# Reading a nanobody interface on a TlpA family protein

The surface covered by this binder is mixed. Strand residues offer greasy side chains, a helix adds a tryptophan and an acidic residue, and a nearby loop carries an aspartate followed by two lysines. The target is a TlpA family protein disulfide reductase from Crocinitomicaceae, possibly a single domain of it, and the binder is a nanobody. Everything reported here is computed: a structure prediction model supplied the poses and its own rating of the interface settled each outcome, with no laboratory assay behind either.

Target sequence: MRAINFTLLNQEGEMVALSDYKGKVVLLDFWASWCGPCRKENPNLVEAYNKYHKSKFKNGKGFEVLSVSLDKNEKAWIKAIEKDQLEWDGHVWDKKGQIARKYGVRSIPHGFLIDGEGNIVAQGNDIRGIGLHIEIEKMLE

Starting nanobody: DVQLQASGGGSVQAGGSLRLSCVASQNNIDNYVVGWYRQVPGSQRERVALIMGERIKYAGSVEGRFTISRDNAKNSIYLQMNNLKPEDSAVYYCRAAYDSEYWGQGTQVTVSS

The predicted pose of the binder on its target:
Amino acid sequence: MRAINFTLLNQEGEMVALSDYKGKVVLLDFWASWCGPCRKENPNLVEAYNKYHKSKFKNGKGFEVLSVSLDKNEKAWIKAIEKDQLEWDGHVWDKKGQIARKYGVRSIPHGFLIDGEGNIVAQGNDIRGIGLHIEIEKMLE
Amino acid sequence: DVQLQASGGGSVQAGGSLRLSCVASQNNIDNYVVGWYRQVPGSQRERVALIMGERIKYAGSVEGRFTISRDNAKNSIYLQMNNLKPEDSAVYYCRAAYDSEYWGQGTQVTVSS
Repeated sequence: MRAINFTLLNQEGEMVALSDYKGKVVLLDFWASWCGPCRKENPNLVEAYNKYHKSKFKNGKGFEVLSVSLDKNEKAWIKAIEKDQLEWDGHVWDKKGQIARKYGVRSIPHGFLIDGEGNIVAQGNDIRGIGLHIEIEKMLE
Repeated sequence: DVQLQASGGGSVQAGGSLRLSCVASQNNIDNYVVGWYRQVPGSQRERVALIMGERIKYAGSVEGRFTISRDNAKNSIYLQMNNLKPEDSAVYYCRAAYDSEYWGQGTQVTVSS
């Protein structure tokens, strides 16, 4: 199943598209600062980013996280990024929930693991906790 | 789609002031990130001022001299430019963006010595 391309703004007001990540394995993560289960999952995402960021994959080179926030309050969004130490570049704001709806995301946290060719290879509960690491490991060279 | 109409440009001597206005044709830019950018021929368009949610950011070269504001009831964005310098001369463009970006047509600001 091919991931739907989209464009959203980062915290600097710059356009960021999912297609900018072509060639990399991407965790597309839908979250919000007010979402307790999302906040509890964030350390796992940080661990995966640090471990796999420079890895080589069968269908991609490098692992990135693209975090899509459903926050309504911009200050809360930015504060949560800092507090949870989400130290990757890919942070975008889906204030209207429009992109979440296009992806059929009805509850958060919800993630999509996307290979370097833009195909969704795993999602949702399959990539929470240890499942995220298991699915990423399957894609390694 | 959003259509933006920029106005308020003109010629002024150094030290002078101008107020730029930008009116949107649709009532829903309240949720958009809005800003003013400027471009000198042969250069890339640069961010001058941005409103994103409650956060306002200025380019270092204009901080303390320029003020961005918005009036959601009038669907409008403003840039008050004080203590203008010759290096502020450019075409100024307003922008509204969310999942697409929309640009005004530009308004020329010329600051003479």

Binder residues are numbered sequentially along this chain, not by an antibody scheme.

In the starting pose, binder Tyr98 (CDR3) lay against target Asp94, Lys95 and Lys96, while binder Arg55 (CDR2) formed a salt bridge with target Glu74. Binder Met52 packed on target Gln11, Trp77 and Trp93, and binder Arg47 paired with target Glu12. Each design below was compared with the reference, meaning the best design so far.

## CDR1 and the edge of CDR2

With N31Q, Y32Q and K57L made together, binding to the target was predicted to be better, and this design became the reference. Asn31 had hydrogen-bonded to target Lys95; Gln31 packed on Lys96 instead. Residue 32 had little contact before and none after. Lys57 gave up a salt bridge with target Glu12, and Leu57 only grazed that area. Arg47 also paired with Glu12, so Lys57 may have been partly redundant.

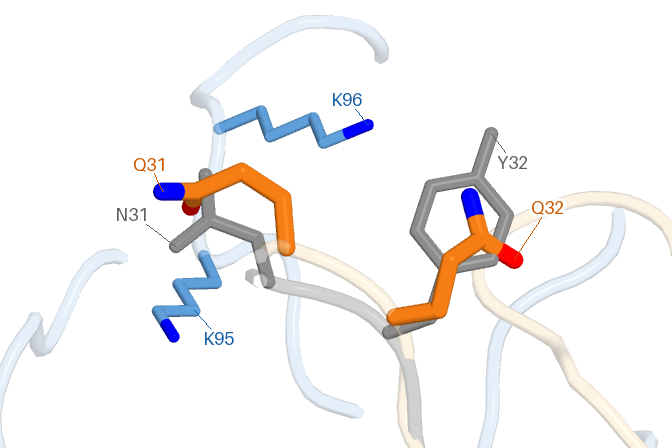
N31Q and Y32Q near target Lys95 and Lys96, with the old side chains gray, the new ones orange and the target's residues blue. Here and below, any dashes link polar atoms that lie close in one sampled model; the description keeps to bonds found in a majority of the models.

Consider V33I, L50K and Y98E, a combination predicted to worsen binding by a wide margin; the reference stood. Val33 had packed on target Leu9, Leu50 had lightly met Glu12 and Gly13, and Tyr98 had gripped the Asp94 to Lys96 loop. The model could not place the new design reliably, so no new contacts can be read. Losing the Tyr98 ring probably hurt, but three changes came together.

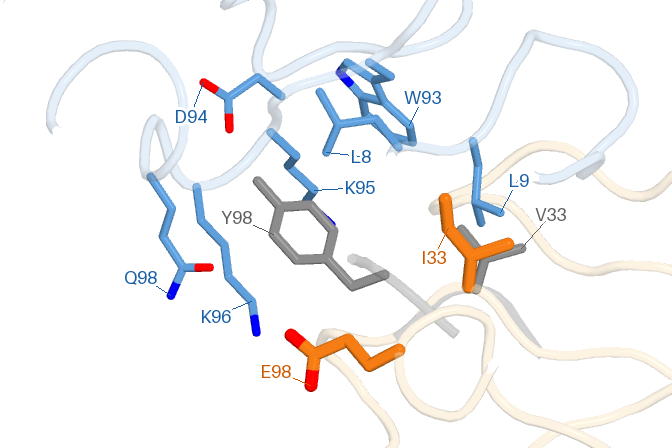
Y98E and V33I, laid onto the earlier design's pose, near target Leu9, Asp94, Lys95 and Lys96.

One would have expected the variant with Q31F, E54D and L57K, compared with the reference, to bind the target more weakly, and it was set aside. Phe31 lost the packing on target Lys96. Lys57 regained its salt bridge with Glu12, while residue 54 touched the target only lightly throughout. Elsewhere, Gln32 gained packing on Leu9, but Tyr98 lost its contacts with Asp94 and a hydrogen bond to the backbone of Lys95. The recovered salt bridge evidently did not compensate for the rest.

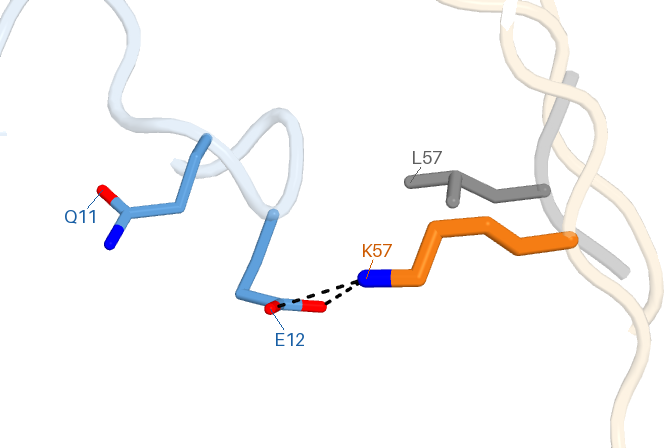
L57K beside target Gln11 and Glu12.

## Met52, Arg55 and the tip of CDR3

The takeaway for Q31W, M52L and R55N was that predicted binding deteriorated severely, so the reference remained. Gln31 had packed on target Lys96, and Met52 on Gln11, Glu74, Trp77 and Trp93. Arg55 had held Glu74 by a salt bridge and the backbone of Gln11 by a hydrogen bond. No trustworthy pose emerged. Asparagine is uncharged and could not replace that salt bridge, a likely part of the trouble.

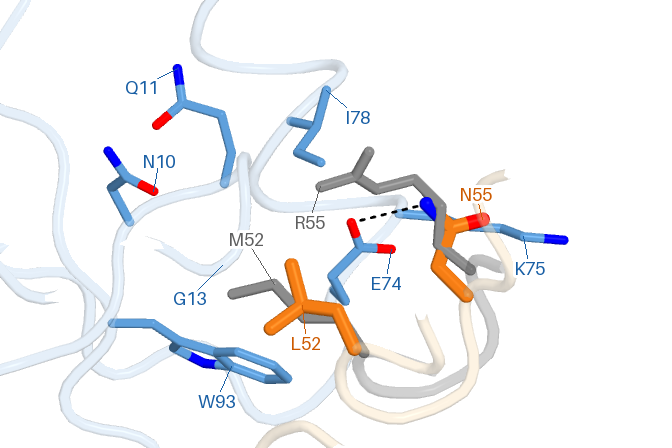
M52L and R55N near target Gln11, Glu74, Ile78 and Trp93.

As a result of Y98Q and E101V, computed affinity decreased sharply, and neither substitution was kept. Tyr98 had combined packing with hydrogen bonds along the target's lysine loop, and Glu101 had packed on Met15. The binding pose became uncertain. Glutamine can still hydrogen-bond but has no aromatic ring, which may matter here; the share owed to E101V is unknown.

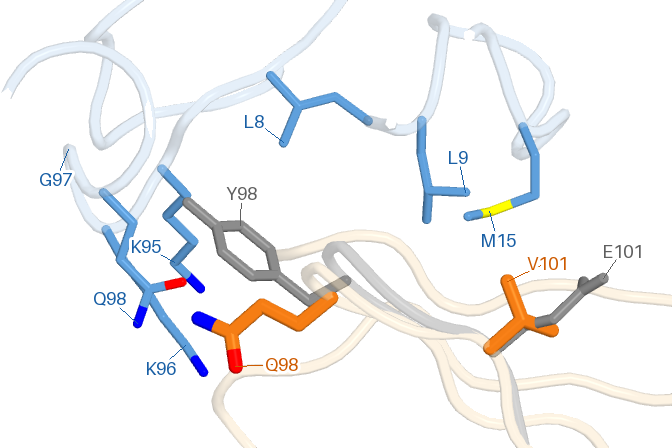
Y98Q and E101V, laid onto the earlier design's pose, near target Met15, Lys95 and Lys96.

For R55K, Y98R and D99S, the binding call was a prediction of much weaker binding relative to the reference, which did not change. Lys55 kept the positive charge that had faced target Glu74. Arg98, however, replaced an aromatic ring with a positive charge near Lys95 and Lys96, where repulsion is plausible. Asp99 had made only slight contact with Thr7, Leu8, Met15 and Gln98. The model settled on no dependable placement, so the three effects cannot be separated.

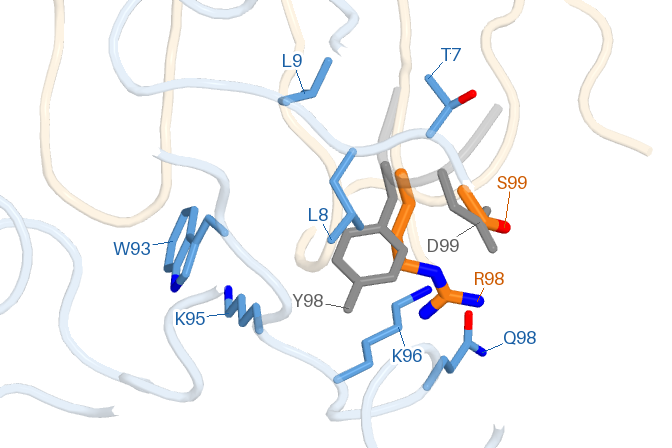
Y98R and D99S, laid onto the earlier design's pose, near target Thr7, Lys95, Lys96 and Gln98.

When Y98E was made alone, binding to the target was predicted to be far poorer, and tyrosine stayed in the reference. This was a clean test of the position. Tyr98 had packed on target Asp94, Lys95 and Lys96 and hydrogen-bonded in the same stretch; with Glu98, the predicted pose was no longer reliable. Glutamate might have been expected to attract the lysines, but it lacks the ring and adds a negative charge near Asp94.

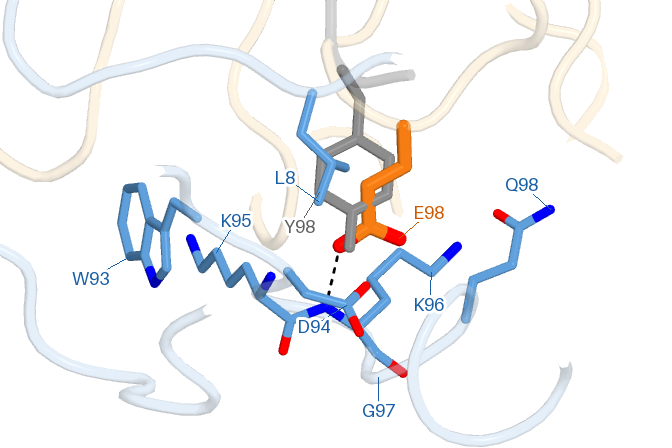
Y98E near target Asp94, Lys95 and Lys96.

Consider M52T and Y98G, which together were predicted to worsen binding greatly; the reference was retained. Met52 had packed on target Gln11, Glu74, Trp77 and Trp93, and Tyr98 had covered the lysine loop. Both replacements are smaller, so lost packing is a reasonable explanation for the unsettled pose, though the two losses cannot be weighed separately.

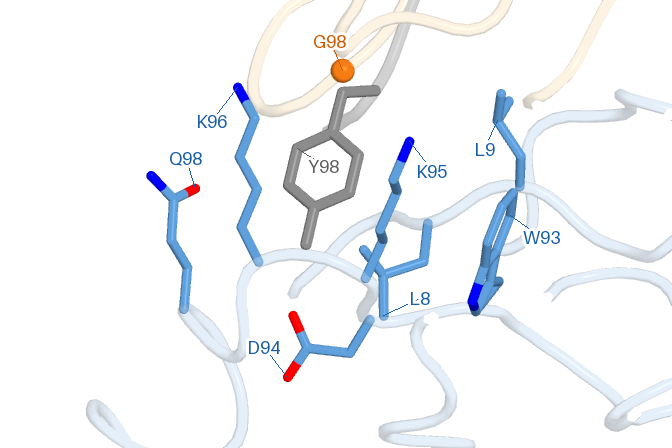
Y98G, laid onto the earlier design's pose, near target Asp94, Lys95 and Lys96.

## Glu101, CDR1 and the neighbors of Leu9

One would have expected the E101K variant, compared with the reference, to bind the target much more weakly, and the substitution was dropped. Glu101 had packed on target Met15, and no confident placement remained with Lys101. The single change reversed a charge, which may be the cause, but packing on Met15 alone does not explain so large an effect.

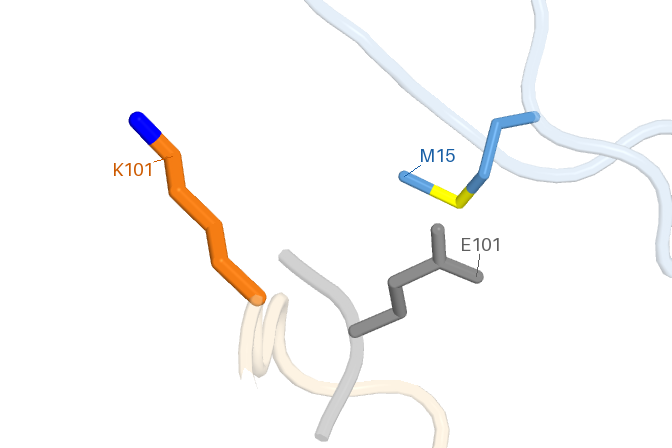
E101K, laid onto the earlier design's pose, near target Met15.

The takeaway for Q31L and E101P was that predicted binding deteriorated, and the reference held. Neither new side chain kept steady contact with the target, and the whole binder shifted. Leu50 gained packing on target Gly13 and Leu57 on Glu12, while Tyr37 gained a hydrogen bond to the backbone of Gly13. In exchange, Val33 left Leu9, Arg55 stopped packing on Glu74, and Arg95 lost its hydrogen bond to the backbone of Gly13. The new contacts apparently did not repay the old ones.

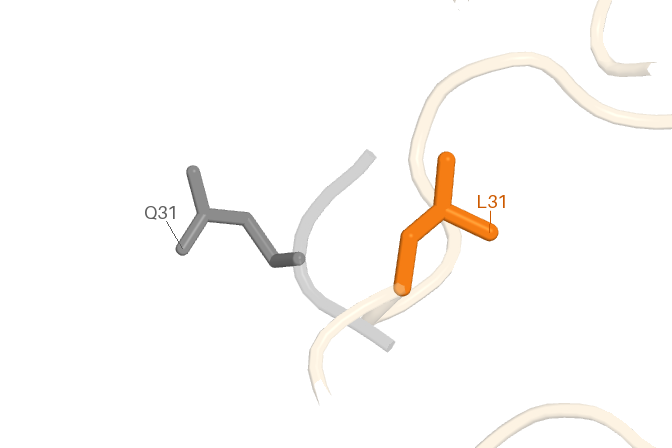
Q31L, with the old binder laid onto the new pose and no target residue close enough to be drawn.

As a result of L57K and A97V, computed affinity decreased, and the reference was unchanged. Lys57 again formed a salt bridge with target Glu12, and Val97 still packed on Leu9 as Ala97 had. Tyr98, though, lost its contacts with Asp94 and its hydrogen bond to the backbone of Lys95. Why these substitutions disturbed Tyr98 is not clear from the contacts.

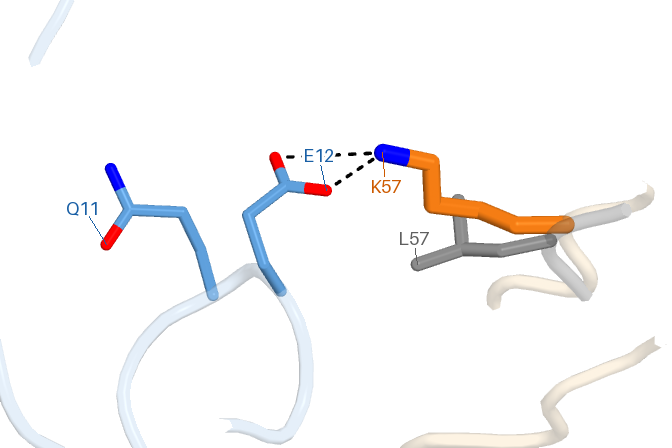
L57K beside target Gln11 and Glu12.

For Q31N and V33A, the binding call was a prediction of improvement relative to the reference, and both substitutions were carried forward. Asn31 packed on target Lys96 just as Gln31 had. Ala33 met Leu9 only lightly, while Met52 gained packing on that same leucine; the smaller alanine may have made room. Tyr98 lost its contacts with Asp94 here too, so that loss alone does not predict a weaker design.

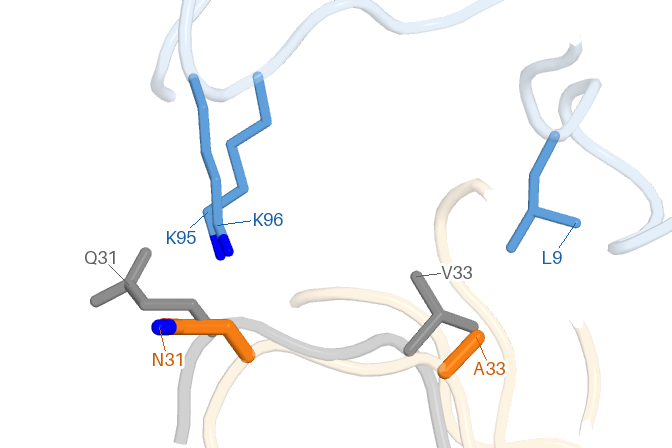
Q31N and V33A near target Leu9, Lys95 and Lys96.

## Arg55 and position 99

With L50R, R55H and D99E made together, binding to the target was predicted to be far poorer, and the reference stood. Arg55 had packed on target Glu74 and Ile78 and formed a salt bridge with Glu74. Leu50 had lightly touched Glu12 and Gly13, and Asp99 had done the same with Thr7, Met15 and Gln98. The pose could not be trusted. Histidine is shorter than arginine and often uncharged, so a weakened hold on Glu74 is likely, but not isolated.

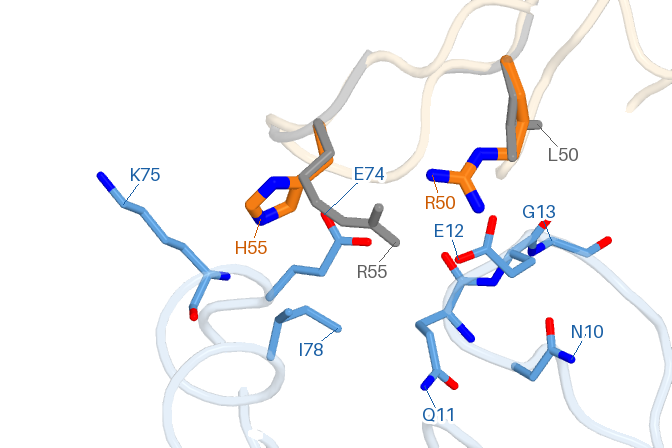
R55H and L50R, laid onto the earlier design's pose, near target Gln11, Glu12, Glu74 and Ile78.

Consider D99V, which on its own was predicted to improve binding and became part of the reference. Asp99 had only brushed target Thr7, Met15 and Gln98. Val99 packed on Gln98, and its backbone hydrogen-bonded to Thr7. Tyr98 also regained a hydrogen bond to Asp94. An uncharged, nonpolar side chain probably suits these uncharged neighbors better than aspartate did.

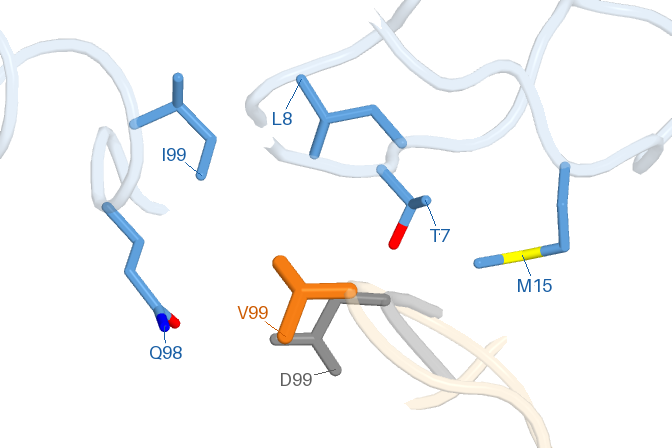
D99V near target Thr7, Leu8, Met15 and Gln98.

One would have expected the R55S variant, compared with the reference, to bind the target far more weakly, and arginine was kept. Arg55 had joined a salt bridge with target Glu74, packing on Glu74 and Ile78, and a hydrogen bond to the backbone of Gln11. Serine is short and uncharged and cannot form that salt bridge, which fits the loss of a confident pose.

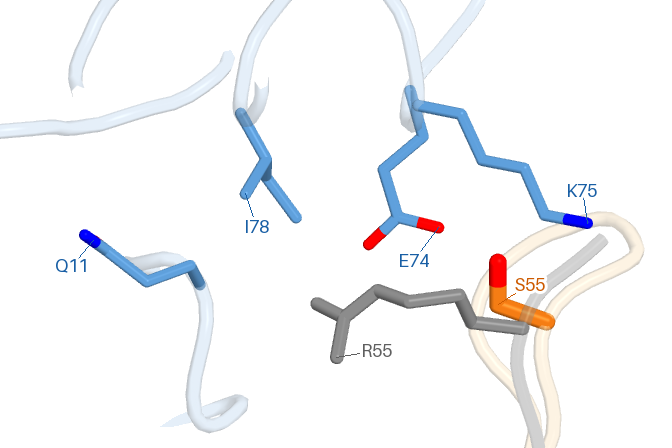
R55S, laid onto the earlier design's pose, near target Gln11, Glu74 and Ile78.

## The final complex

The overall best was the design completed by D99V. It differs from the start by Y32Q, V33A, K57L and D99V, with asparagine back at position 31. It was predicted to bind far better than the start, though confidence in its interface is only moderate.

Final nanobody: DVQLQASGGGSVQAGGSLRLSCVASQNNIDNQAVGWYRQVPGSQRERVALIMGERILYAGSVEGRFTISRDNAKNSIYLQMNNLKPEDSAVYYCRAAYVSEYWGQGTQVTVSS

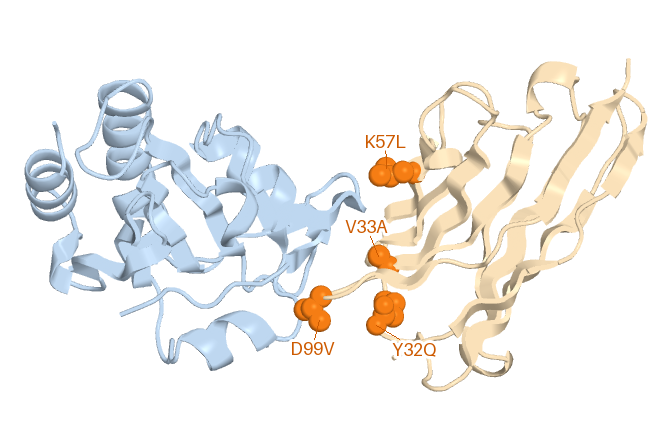
The whole final complex, with the target pale blue, the binder pale orange and the side chains that differ from the start shown as orange spheres.

## What this target wants from a binder

The predictions favor an aromatic tyrosine at binder position 98, against target Asp94, Lys95 and Lys96. Glutamate failed there alone, and glutamine, arginine and glycine failed in combinations. They also favor arginine at 55, facing Glu74: serine failed alone, while lysine, asparagine and histidine failed only alongside other changes.

Glutamate is favored at 101, near Met15. Lysine was far worse alone, and valine and proline appeared only in weaker combinations. At 99, near Thr7 and Gln98, valine beat aspartate directly; serine and glutamate were never tested alone.

Other lessons are more tentative. Methionine at 52 suits the greasy patch around Leu9 and Trp93, and small alanine at 33 may help it settle. Position 31 seems to prefer a small polar side chain near Lys96 over a bulky or greasy one. Leucine at 57 accompanied a gain, and both returns to lysine accompanied losses despite a restored salt bridge with Glu12. Arg47 and Arg95 kept their contacts with Glu12 and Gly13 in the final design, but were never varied.

The main things to avoid are removing the ring at 98, the positive charge at 55 or the glutamate at 101, and judging a substitution by one gained salt bridge.